# Nanobody substitutions against the ribonuclease P protein

The target is the ribonuclease P protein component of Vibrio vulnificus: MNTYAFNRELRLLTPEHYQNVFQQAHRAGSPHFTIIARNNNLSHPRLGLAVPKKQIKTAVGRNRFKRLARESFRNTQHQLPNKDFVVIAKKSAQDLSNEELFKLFDKLWHRLSRPSRG

Starting nanobody, numbered sequentially along its chain: EVQLVESGGGLVQPGGSLTLSCAASGFTFDSTVDAWYRQAPGKKRELVAGITSGGSAEYMDSVKGRFTISRDNAKNSVYLQMNSLRAEDTAVYYCARLDIFPGIPIFFLHWGQGTLVTVSS

In silico complex, binder last:
């Protein structure tokens, strides 16, 4: 069953989940945020978010970035390879409009989908 | 420098409740994930509950419905509400926090020193 919900199963929830991605990550970067990814052994992708307070100082700004990242992932999930993805925000991400962020997310999702054949 | 200090452990009867607290101090403590682990005598340390910065929580099966993890970002604190405690919940409980640097794939897991919970009839 294909659903566009962002259920618990689609999330990285534990320190071990994140540590596994960082150890052998493939990376797609931009000036505004980076996405790292690692093949998983599941039948679907998963998403983790890292939005450091040192980068985006306001709670409103951090919550906005998280919401947009989740929305982009949720809508793209059925085109993504079976990888665990971690999105890491940089300070300048808060300077982009919603439209600019979604376009950048789409570009980076695409980049990370090509190496997933290997 | 990050420090994690647990409190709230103690002796409680089966069916009782405890609230564990974990206070984080120092800079850069908006973690990606905070978690509670526990270690019973003679057993490996196991995840009890985890919580993301956005508030999404995960629990081991045996504590679902009884334990609730939460966080207070303003106080830089994480809590574990433990209800309907059972003898099998007796363990040293450890707070853990995943800390990373932005744009650099360097991260480390911080541990508290632990707080003992004893559930005894």
């Amino acid at each position: 069953m294909n659903t566009y919900a962002f259920n618990r199963e689609l999330r990285l929830l534990t320190p071990e989940h994140y540590q596994n991605v960082f150890q052998q990550a493939h990376r797609a970067g931009s000036p505004h945020f980076t996405i790292i990814a690692r093949n998983n052994n599941l039948s679907h992708p998963r998403l983790g978010l890292a939005v450091p307070k040192k980068q985006i100082k306001t709670a409103v700004g951090r919550n906005r970035f998280k919401r947009l990242a989740r929305e982009s992932f949720r809508n793209t999930q059925h085109q993504l390879p079976n990888k665990d993805f971690v999105v890491i925000a940089k300070k300048s991400a808060q300077d982009l409009s919603n439209e600019e962020l979604f376009k950048l997310f789409d570009k980076l999702w695409h980049r990370l989908s090509r190496p997933s054949r290997g | 420098e990050v420090q994690l200090v647990e409190s709230g452990g103690g002796l409680v009867q089966p069916g009782g409740s405890l609230t564990l607290s974990c206070a984080a101090s120092g800079f850069t403590f908006d973690s990606t994930v905070d978690a509670w682990y526990r270690q019973a005598p003679g057993k490996k340390r196991e995840l009890v509950a985890g919580i993301t910065s956005g508030g999404s929580a995960e629990y081991m099966d045996s504590v679902k419905g009884r334990f609730t993890i939460s966080r207070d970002n303003a106080k830089n604190s994480v809590y574990l509400q433990m209800n309907s405690l059972r003898a099998e919940d007796t363990a040293v409980y450890y707070c853990a926090r995943l800390d990373i640097f932005p744009g650099i794939p360097i991260f480390f897991l911080h541990w508290g020193q632990g707080t003992l919970v004893t559930v005894s009839s």

All structures and binding effects described here are computed, not measured.

## The CDR1 and CDR2 loops

Problem: What does D30E+T32W in CDR1 do to the starting nanobody?

Solution: Computed binding goes down sharply. In the parent sequence, Asp30 forms a salt bridge with target Arg62, and Thr32 rests against target Tyr18. The variant has no reliable pose. Both side chains grow, so crowding is plausible, but neither can be singled out.

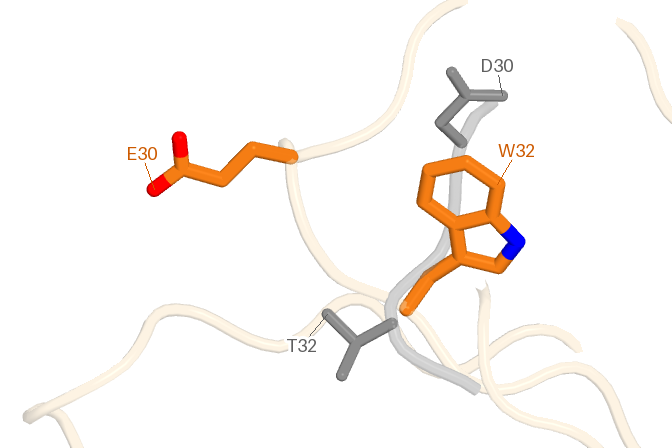
D30E+T32W with the old binder overlaid on the new pose, old side chains gray and new ones orange; target residues, blue in other close-ups, are too distant to draw. These views use one predicted model apiece and draw its polar contacts as dashes; the description keeps to bonds found in a majority of the models.

Problem: How does E58V in CDR2 fare?

Solution: This variant is expected to be a much weaker binder. Glu58 pairs with target Arg8 and touches target Leu13. Valine cannot form that salt bridge, which may help explain why the modelled binder finds no settled position.

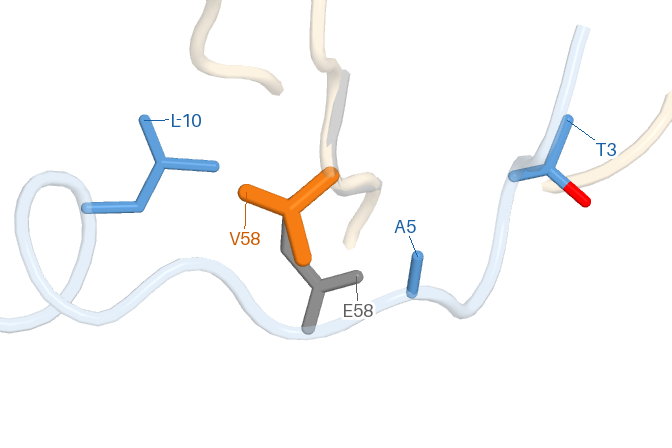
E58V with the old binder overlaid on the new pose, near target Thr3, Ala5 and Leu10.

Problem: What follows from F27D+V33F in CDR1?

Solution: The pair is predicted to destabilize the complex greatly, leaving its geometry uncertain. Phe27 only grazes target Lys54, whereas Val33 nestles among target Leu13, Thr14, Pro15 and Tyr18. A phenyl ring may be too large there, though the new charge could also contribute.

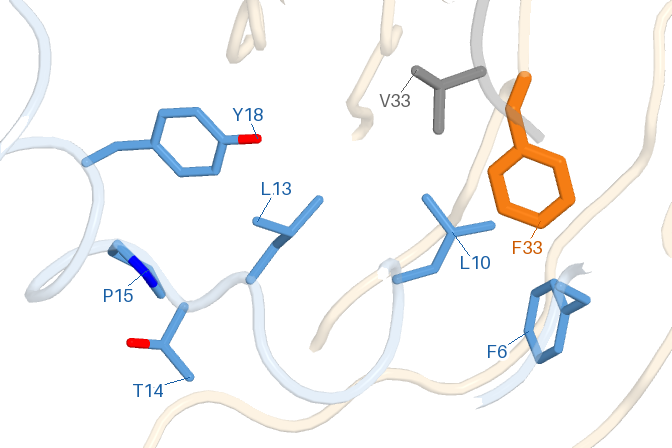
V33F with target residues including Leu13, Thr14, Pro15 and Tyr18.

## CDR3 and its neighboring loops

Problem: What is the effect of I104L+F107P in CDR3?

Solution: It is predicted to boost binding greatly, and this variant becomes the parent sequence. Position 104 makes no lasting contact before or after, while Pro107 meets target Gln19 and Phe22 as phenylalanine does. Binder Phe29, Tyr37 and Leu98 gain contacts with target Lys54, Pro15 and Gln19, respectively. Proline may stiffen the loop in a suitable shape, although this pair does not isolate its effect.

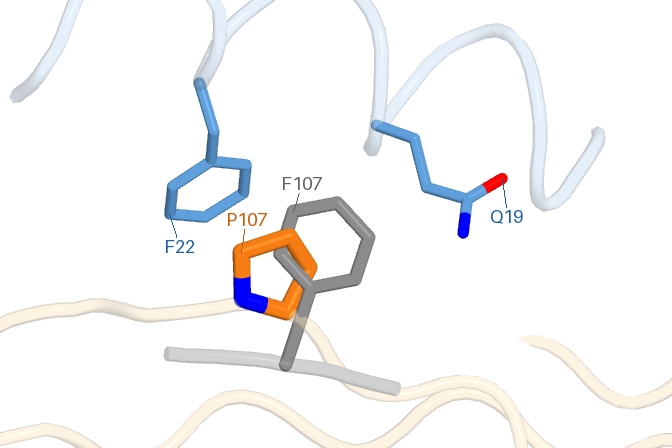
F107P beside target Gln19 and Phe22.

Problem: How does F29L in CDR1 compare?

Solution: The variant is predicted to bind more weakly. Phe29 lies against target Lys54, but leucine finds no steady partner. Binder Ser53 and Ala57 also lose hydrogen bonds to target Lys66 and Arg8, and new packing elsewhere apparently fails to compensate.

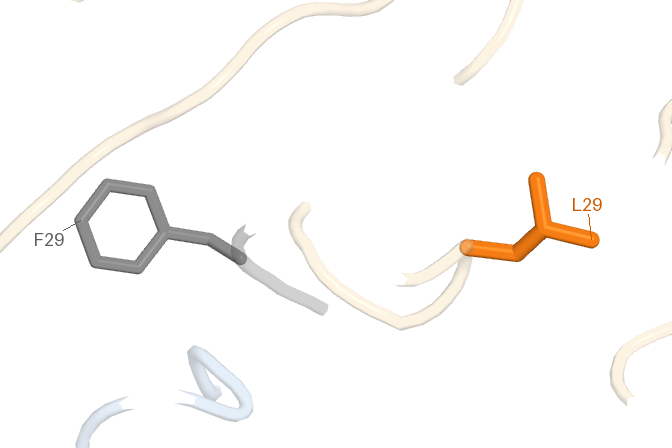
F29L with the old binder overlaid on the new pose and no target residue close enough to draw.

Problem: What happens with F27Q+T52V, spanning CDR1 and CDR2?

Solution: Computed binding probably goes down. Gln27 keeps the contact with target Lys54, and Val52 keeps target Leu13. Elsewhere, binder Thr28 gains a hydrogen bond to target Lys53 while Phe29, Thr32 and Tyr37 of the binder lose some packing. This exchange suggests no clear cause.

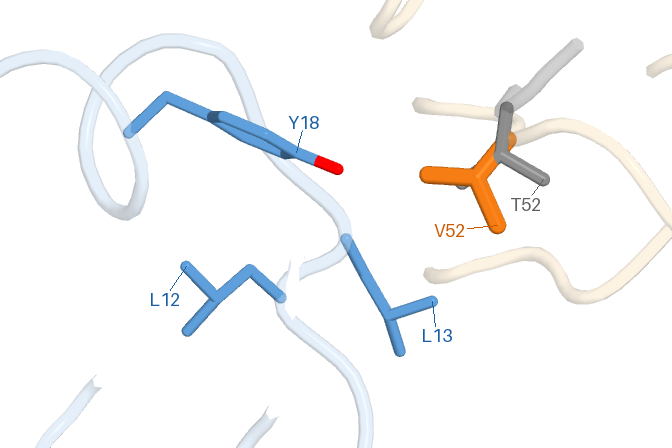
T52V beside target Leu12, Leu13 and Tyr18.

Problem: What does V33N+I106W do in CDR1 and CDR3?

Solution: It is predicted to diminish binding severely, and no dependable pose emerges. Val33 sits against target Thr14, Pro15 and Tyr18, while Ile106 only brushes target Phe22. Burying a polar amide in that largely nonpolar patch could be costly, as could accommodating tryptophan.

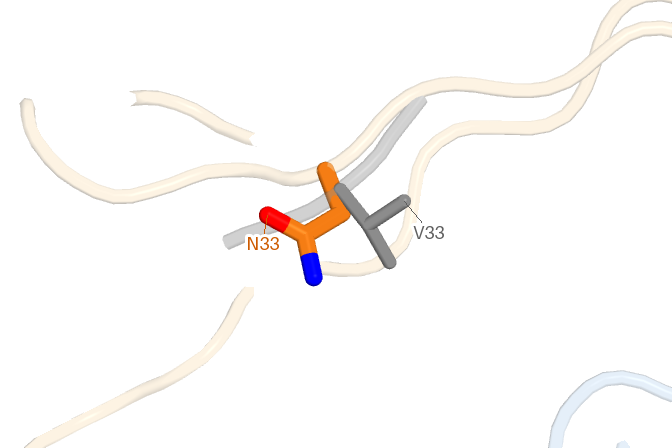
V33N with the old binder overlaid on the new pose and no target residue within drawing range.

Problem: How does T32Y+E58A, in CDR1 and CDR2, affect the complex?

Solution: A much weaker binder is expected, with uncertain placement. In the parent sequence, Thr32 fits against target Tyr18 and Ala50, and Glu58 pairs with target Arg8. Added bulk at the first site and lost charge at the second may both matter.

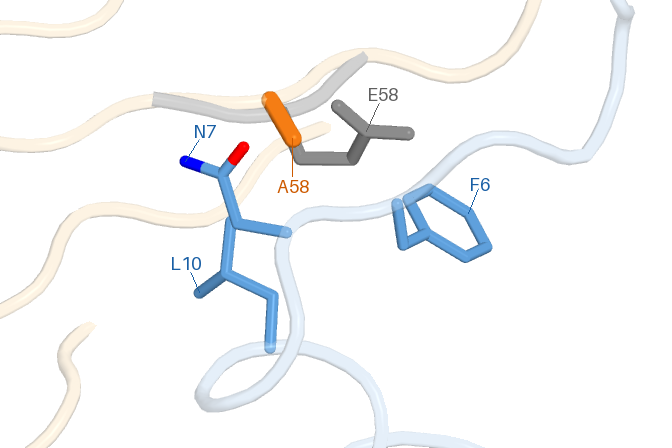
E58A with the old binder overlaid on the new pose, near target Phe6, Asn7 and Leu10.

## Around target Tyr18 and Phe22

Problem: What comes of P105N+P107F in CDR3?

Solution: Computed binding falls steeply. Both prolines touch target Phe22, with Pro105 also reaching target Ile88 and Pro107 target Gln19. The variant cannot be placed reliably, perhaps because removing two prolines loosens the loop.

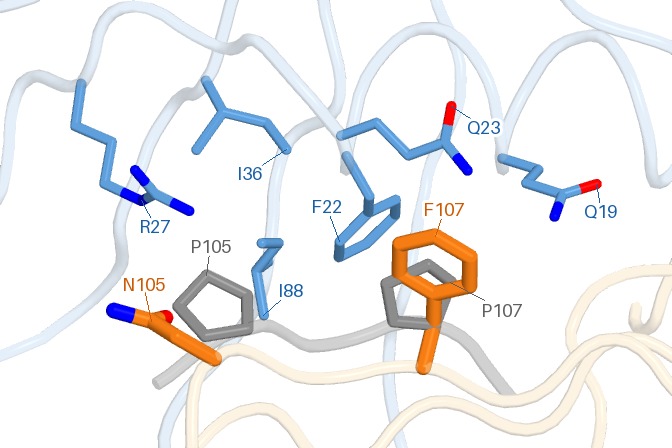
P105N+P107F with target residues including Gln19, Phe22 and Ile88.

Problem: What does T32P do in CDR1?

Solution: The prediction is that it probably destabilizes the complex. Proline keeps the contact with target Tyr18 but loses target Ala50. Binder Thr28 gains hydrogen bonds to target Lys53 and Arg62, while binder Ser53 loses its bond to target Lys66, suggesting a shifted fit.

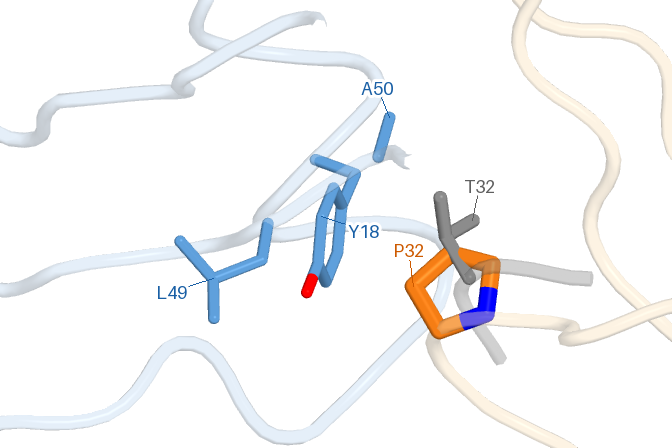
T32P beside target Tyr18, Leu49 and Ala50.

Problem: How does T52M+P107I fare in CDR2 and CDR3?

Solution: This variant is predicted to bind far more weakly. Thr52 contacts target Leu13 and Pro107 contacts target Gln19 and Phe22, but their replacements have no trustworthy pose. Methionine's length or the loss of proline's constraint could be responsible.

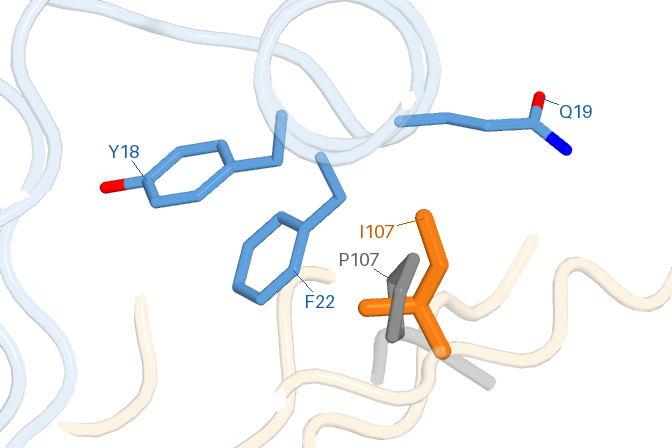
P107I beside target Tyr18, Gln19 and Phe22.

Problem: What is the effect of P105I in CDR3?

Solution: Computed binding is essentially unchanged, and the parent sequence stays. Isoleucine retains the contact with target Ile88 but not target Phe22, while binder Ser31 gains a backbone hydrogen bond with target Val51. Position 105 thus seems to tolerate another nonpolar residue.

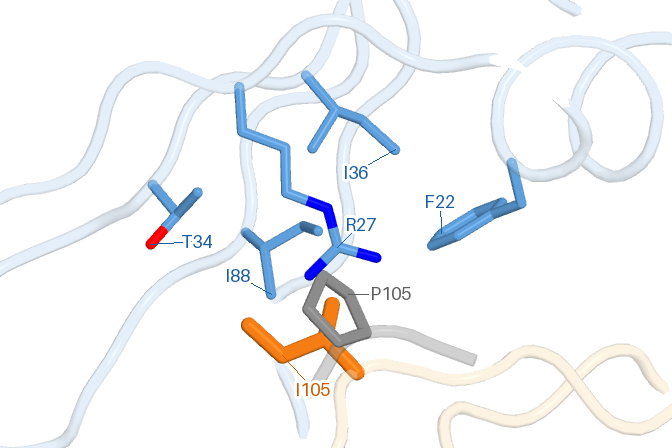
P105I with target residues including Phe22, Ile36 and Ile88.

Problem: What follows from T32P+A57T in CDR1 and CDR2?

Solution: The pair is predicted to stabilize the complex, and both substitutions enter the parent sequence. Pro32 again touches target Tyr18 without target Ala50, and Thr57 preserves alanine's backbone hydrogen bond to target Arg8. Since T32P alone is probably unfavorable, A57T appears to help, independently or together with proline. Its own contacts do not explain how, although binder Ser53 keeps its bond to target Lys66 this time.

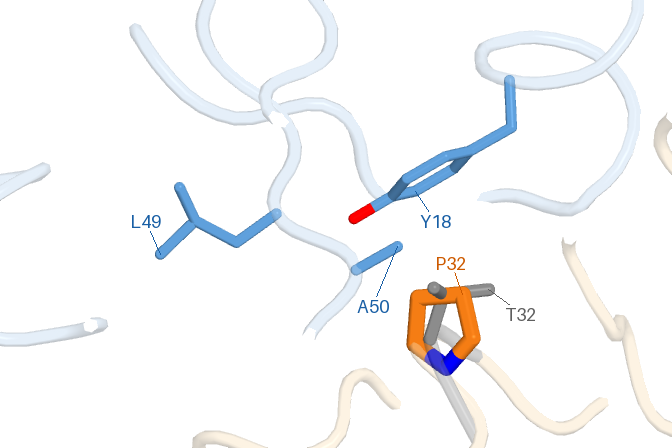
T32P with target Tyr18, Leu49 and Ala50.

## Contacts near target Gln55 and Leu13

Problem: What happens with T52W+P102M in CDR2 and CDR3?

Solution: The variant is expected to be a far weaker binder, with no well-defined pose. Thr52 lies against target Leu13, and Pro102 against target Pro52 and Gln55. Either site may lack room for a larger side chain.

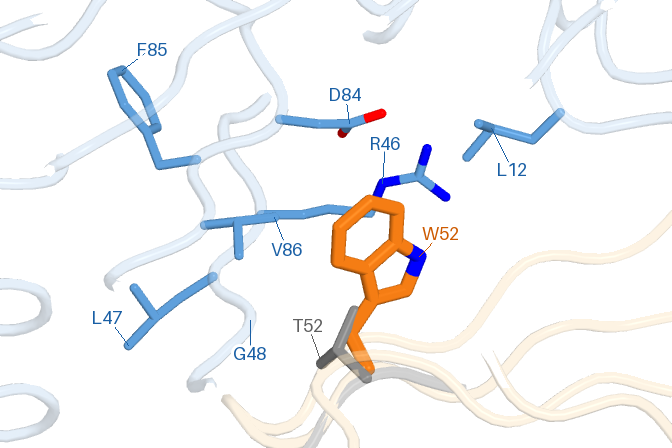
T52W with the old binder overlaid on the new pose, near target residues including Leu12, Arg46 and Phe85.

Problem: How does G103E in CDR3 compare?

Solution: Computed binding goes up slightly, and the substitution is carried forward. Glycine has no consistent contact, and glutamate just reaches target Gln55. So marginal a contact explains little, though a negative charge may suit this basic target.

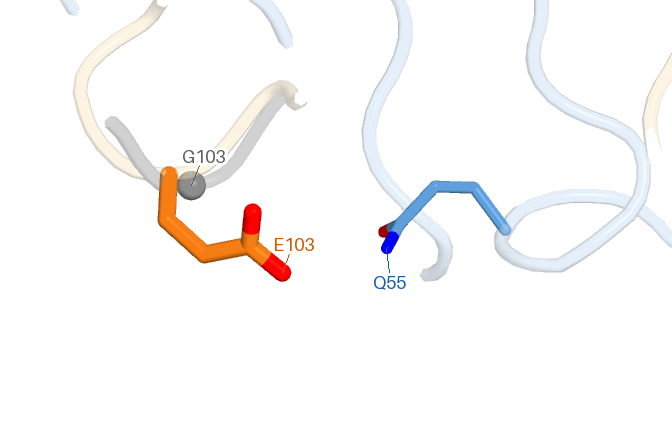
G103E beside target Gln55.

Problem: What does V33I+P107F do in CDR1 and CDR3?

Solution: It is predicted to diminish binding. Ile33 adds target Leu13 to valine's contacts. Phe107 keeps target Phe22 and trades target Gln19 for Tyr18, Ile36, Val86 and Ile88. Meanwhile, binder Ile100 loses target Tyr18 and Phe22, and binder Pro105 also loses Phe22. The new ring may be displacing useful packing by its neighbors.

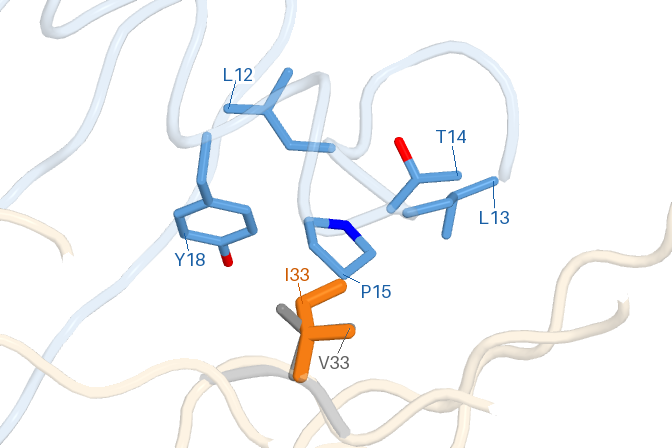
V33I among target Leu12, Leu13, Thr14, Pro15 and Tyr18.

Problem: What is the result of T28Q+V33M in CDR1?

Solution: The variant is predicted to bind slightly more weakly. Thr28 shares a backbone hydrogen bond with target Lys54, whereas Gln28 instead leans on target Pro52 and Lys53. Met33 keeps valine's partners and adds target Leu13. The lost bond or methionine's flexibility might account for the small cost.

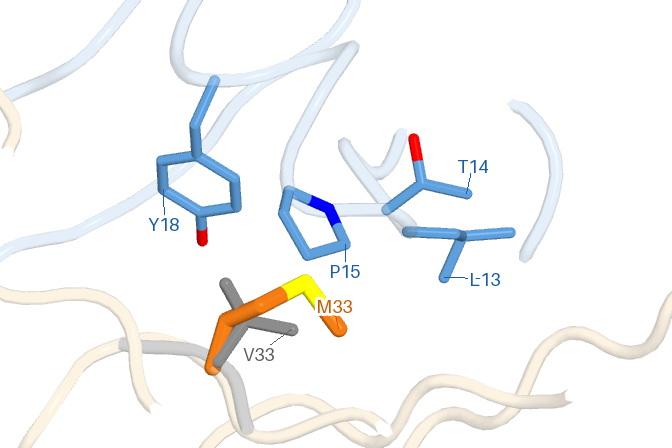
V33M among target Leu13, Thr14, Pro15 and Tyr18.

## The target's arginines

Problem: How does G54Y+L104E fare in CDR2 and CDR3?

Solution: Computed binding goes down. Gly54 and Leu104 only skim target Arg70 and Arg27, respectively. Tyr54 reaches target Phe6, Arg11 and Leu49, and Glu104 makes a backbone hydrogen bond to target Arg27. These added contacts do not explain the decline; possibly CDR2 benefits from glycine's backbone freedom.

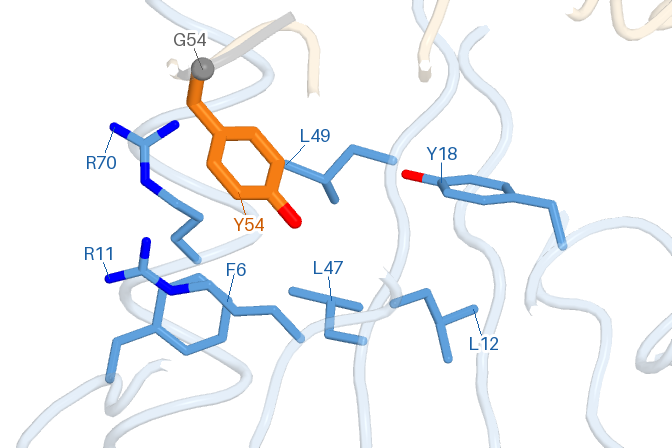
G54Y with target residues including Phe6, Arg11, Leu49 and Arg70.

Problem: What does E58A do alone in CDR2?

Solution: It is predicted to destabilize the complex. Alanine still touches target Leu13 but gives up target Thr14 and the salt bridge to target Arg8. Binder Ile100 also loses target Ile88. Together with E58V, this suggests that the charge pair matters.

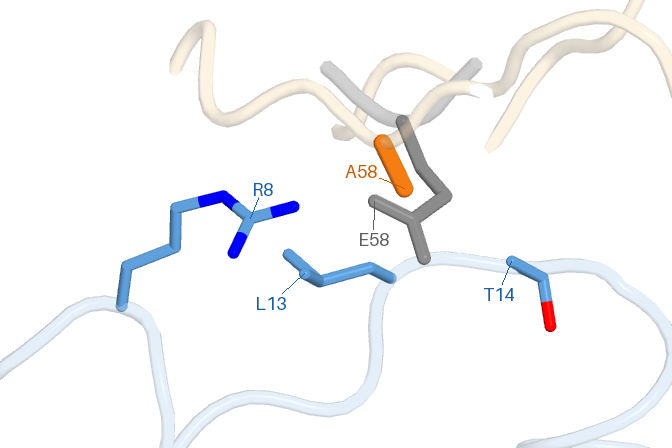
E58A beside target Arg8, Leu13 and Thr14.

## The whole interface

The best-ranked design carries T32P+A57T+G103E+I104L+F107P and is predicted to bind far more tightly than the starting nanobody: EVQLVESGGGLVQPGGSLTLSCAASGFTFDSPVDAWYRQAPGKKRELVAGITSGGSTEYMDSVKGRFTISRDNAKNSVYLQMNSLRAEDTAVYYCARLDIFPELPIPFLHWGQGTLVTVSS

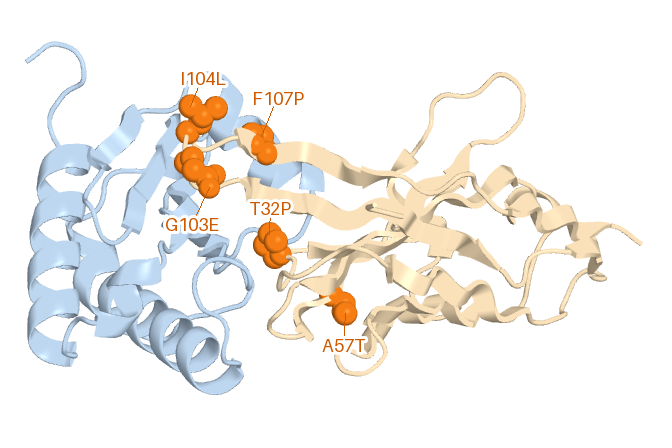
The final complex, with the target pale blue, the binder pale orange and side chains that differ from the start as orange spheres.

The predictions favor compact, nonpolar side chains over the target's Pro15, Tyr18 and Phe22 surface. Binder Pro32, Val33, Leu98, Ile100 and Pro107 cover this region, though Pro32 is favored only alongside Thr57. Binder position 105 accepts proline or isoleucine against target Ile88.

Around that core, they favor acidic and hydrogen-bonding partners. Binder Glu58 pairs with target Arg8, and binder Asp30 with target Arg62 and Lys66. Binder Ser53, Ser56 and framework Tyr37 hydrogen-bond to target Lys66, Arg11 and Glu16, respectively, and the backbone of binder Thr28 holds target Lys54.

In the binder, the predictions argue against removing the charge at 58 or exchanging Phe29 for leucine. Less directly, since the evidence comes from paired substitutions, they disfavor replacing Pro107 or Val33 and placing bulky residues at 32, 52 or 54. They favor preserving the close fit and charge pairs over simply adding contacts.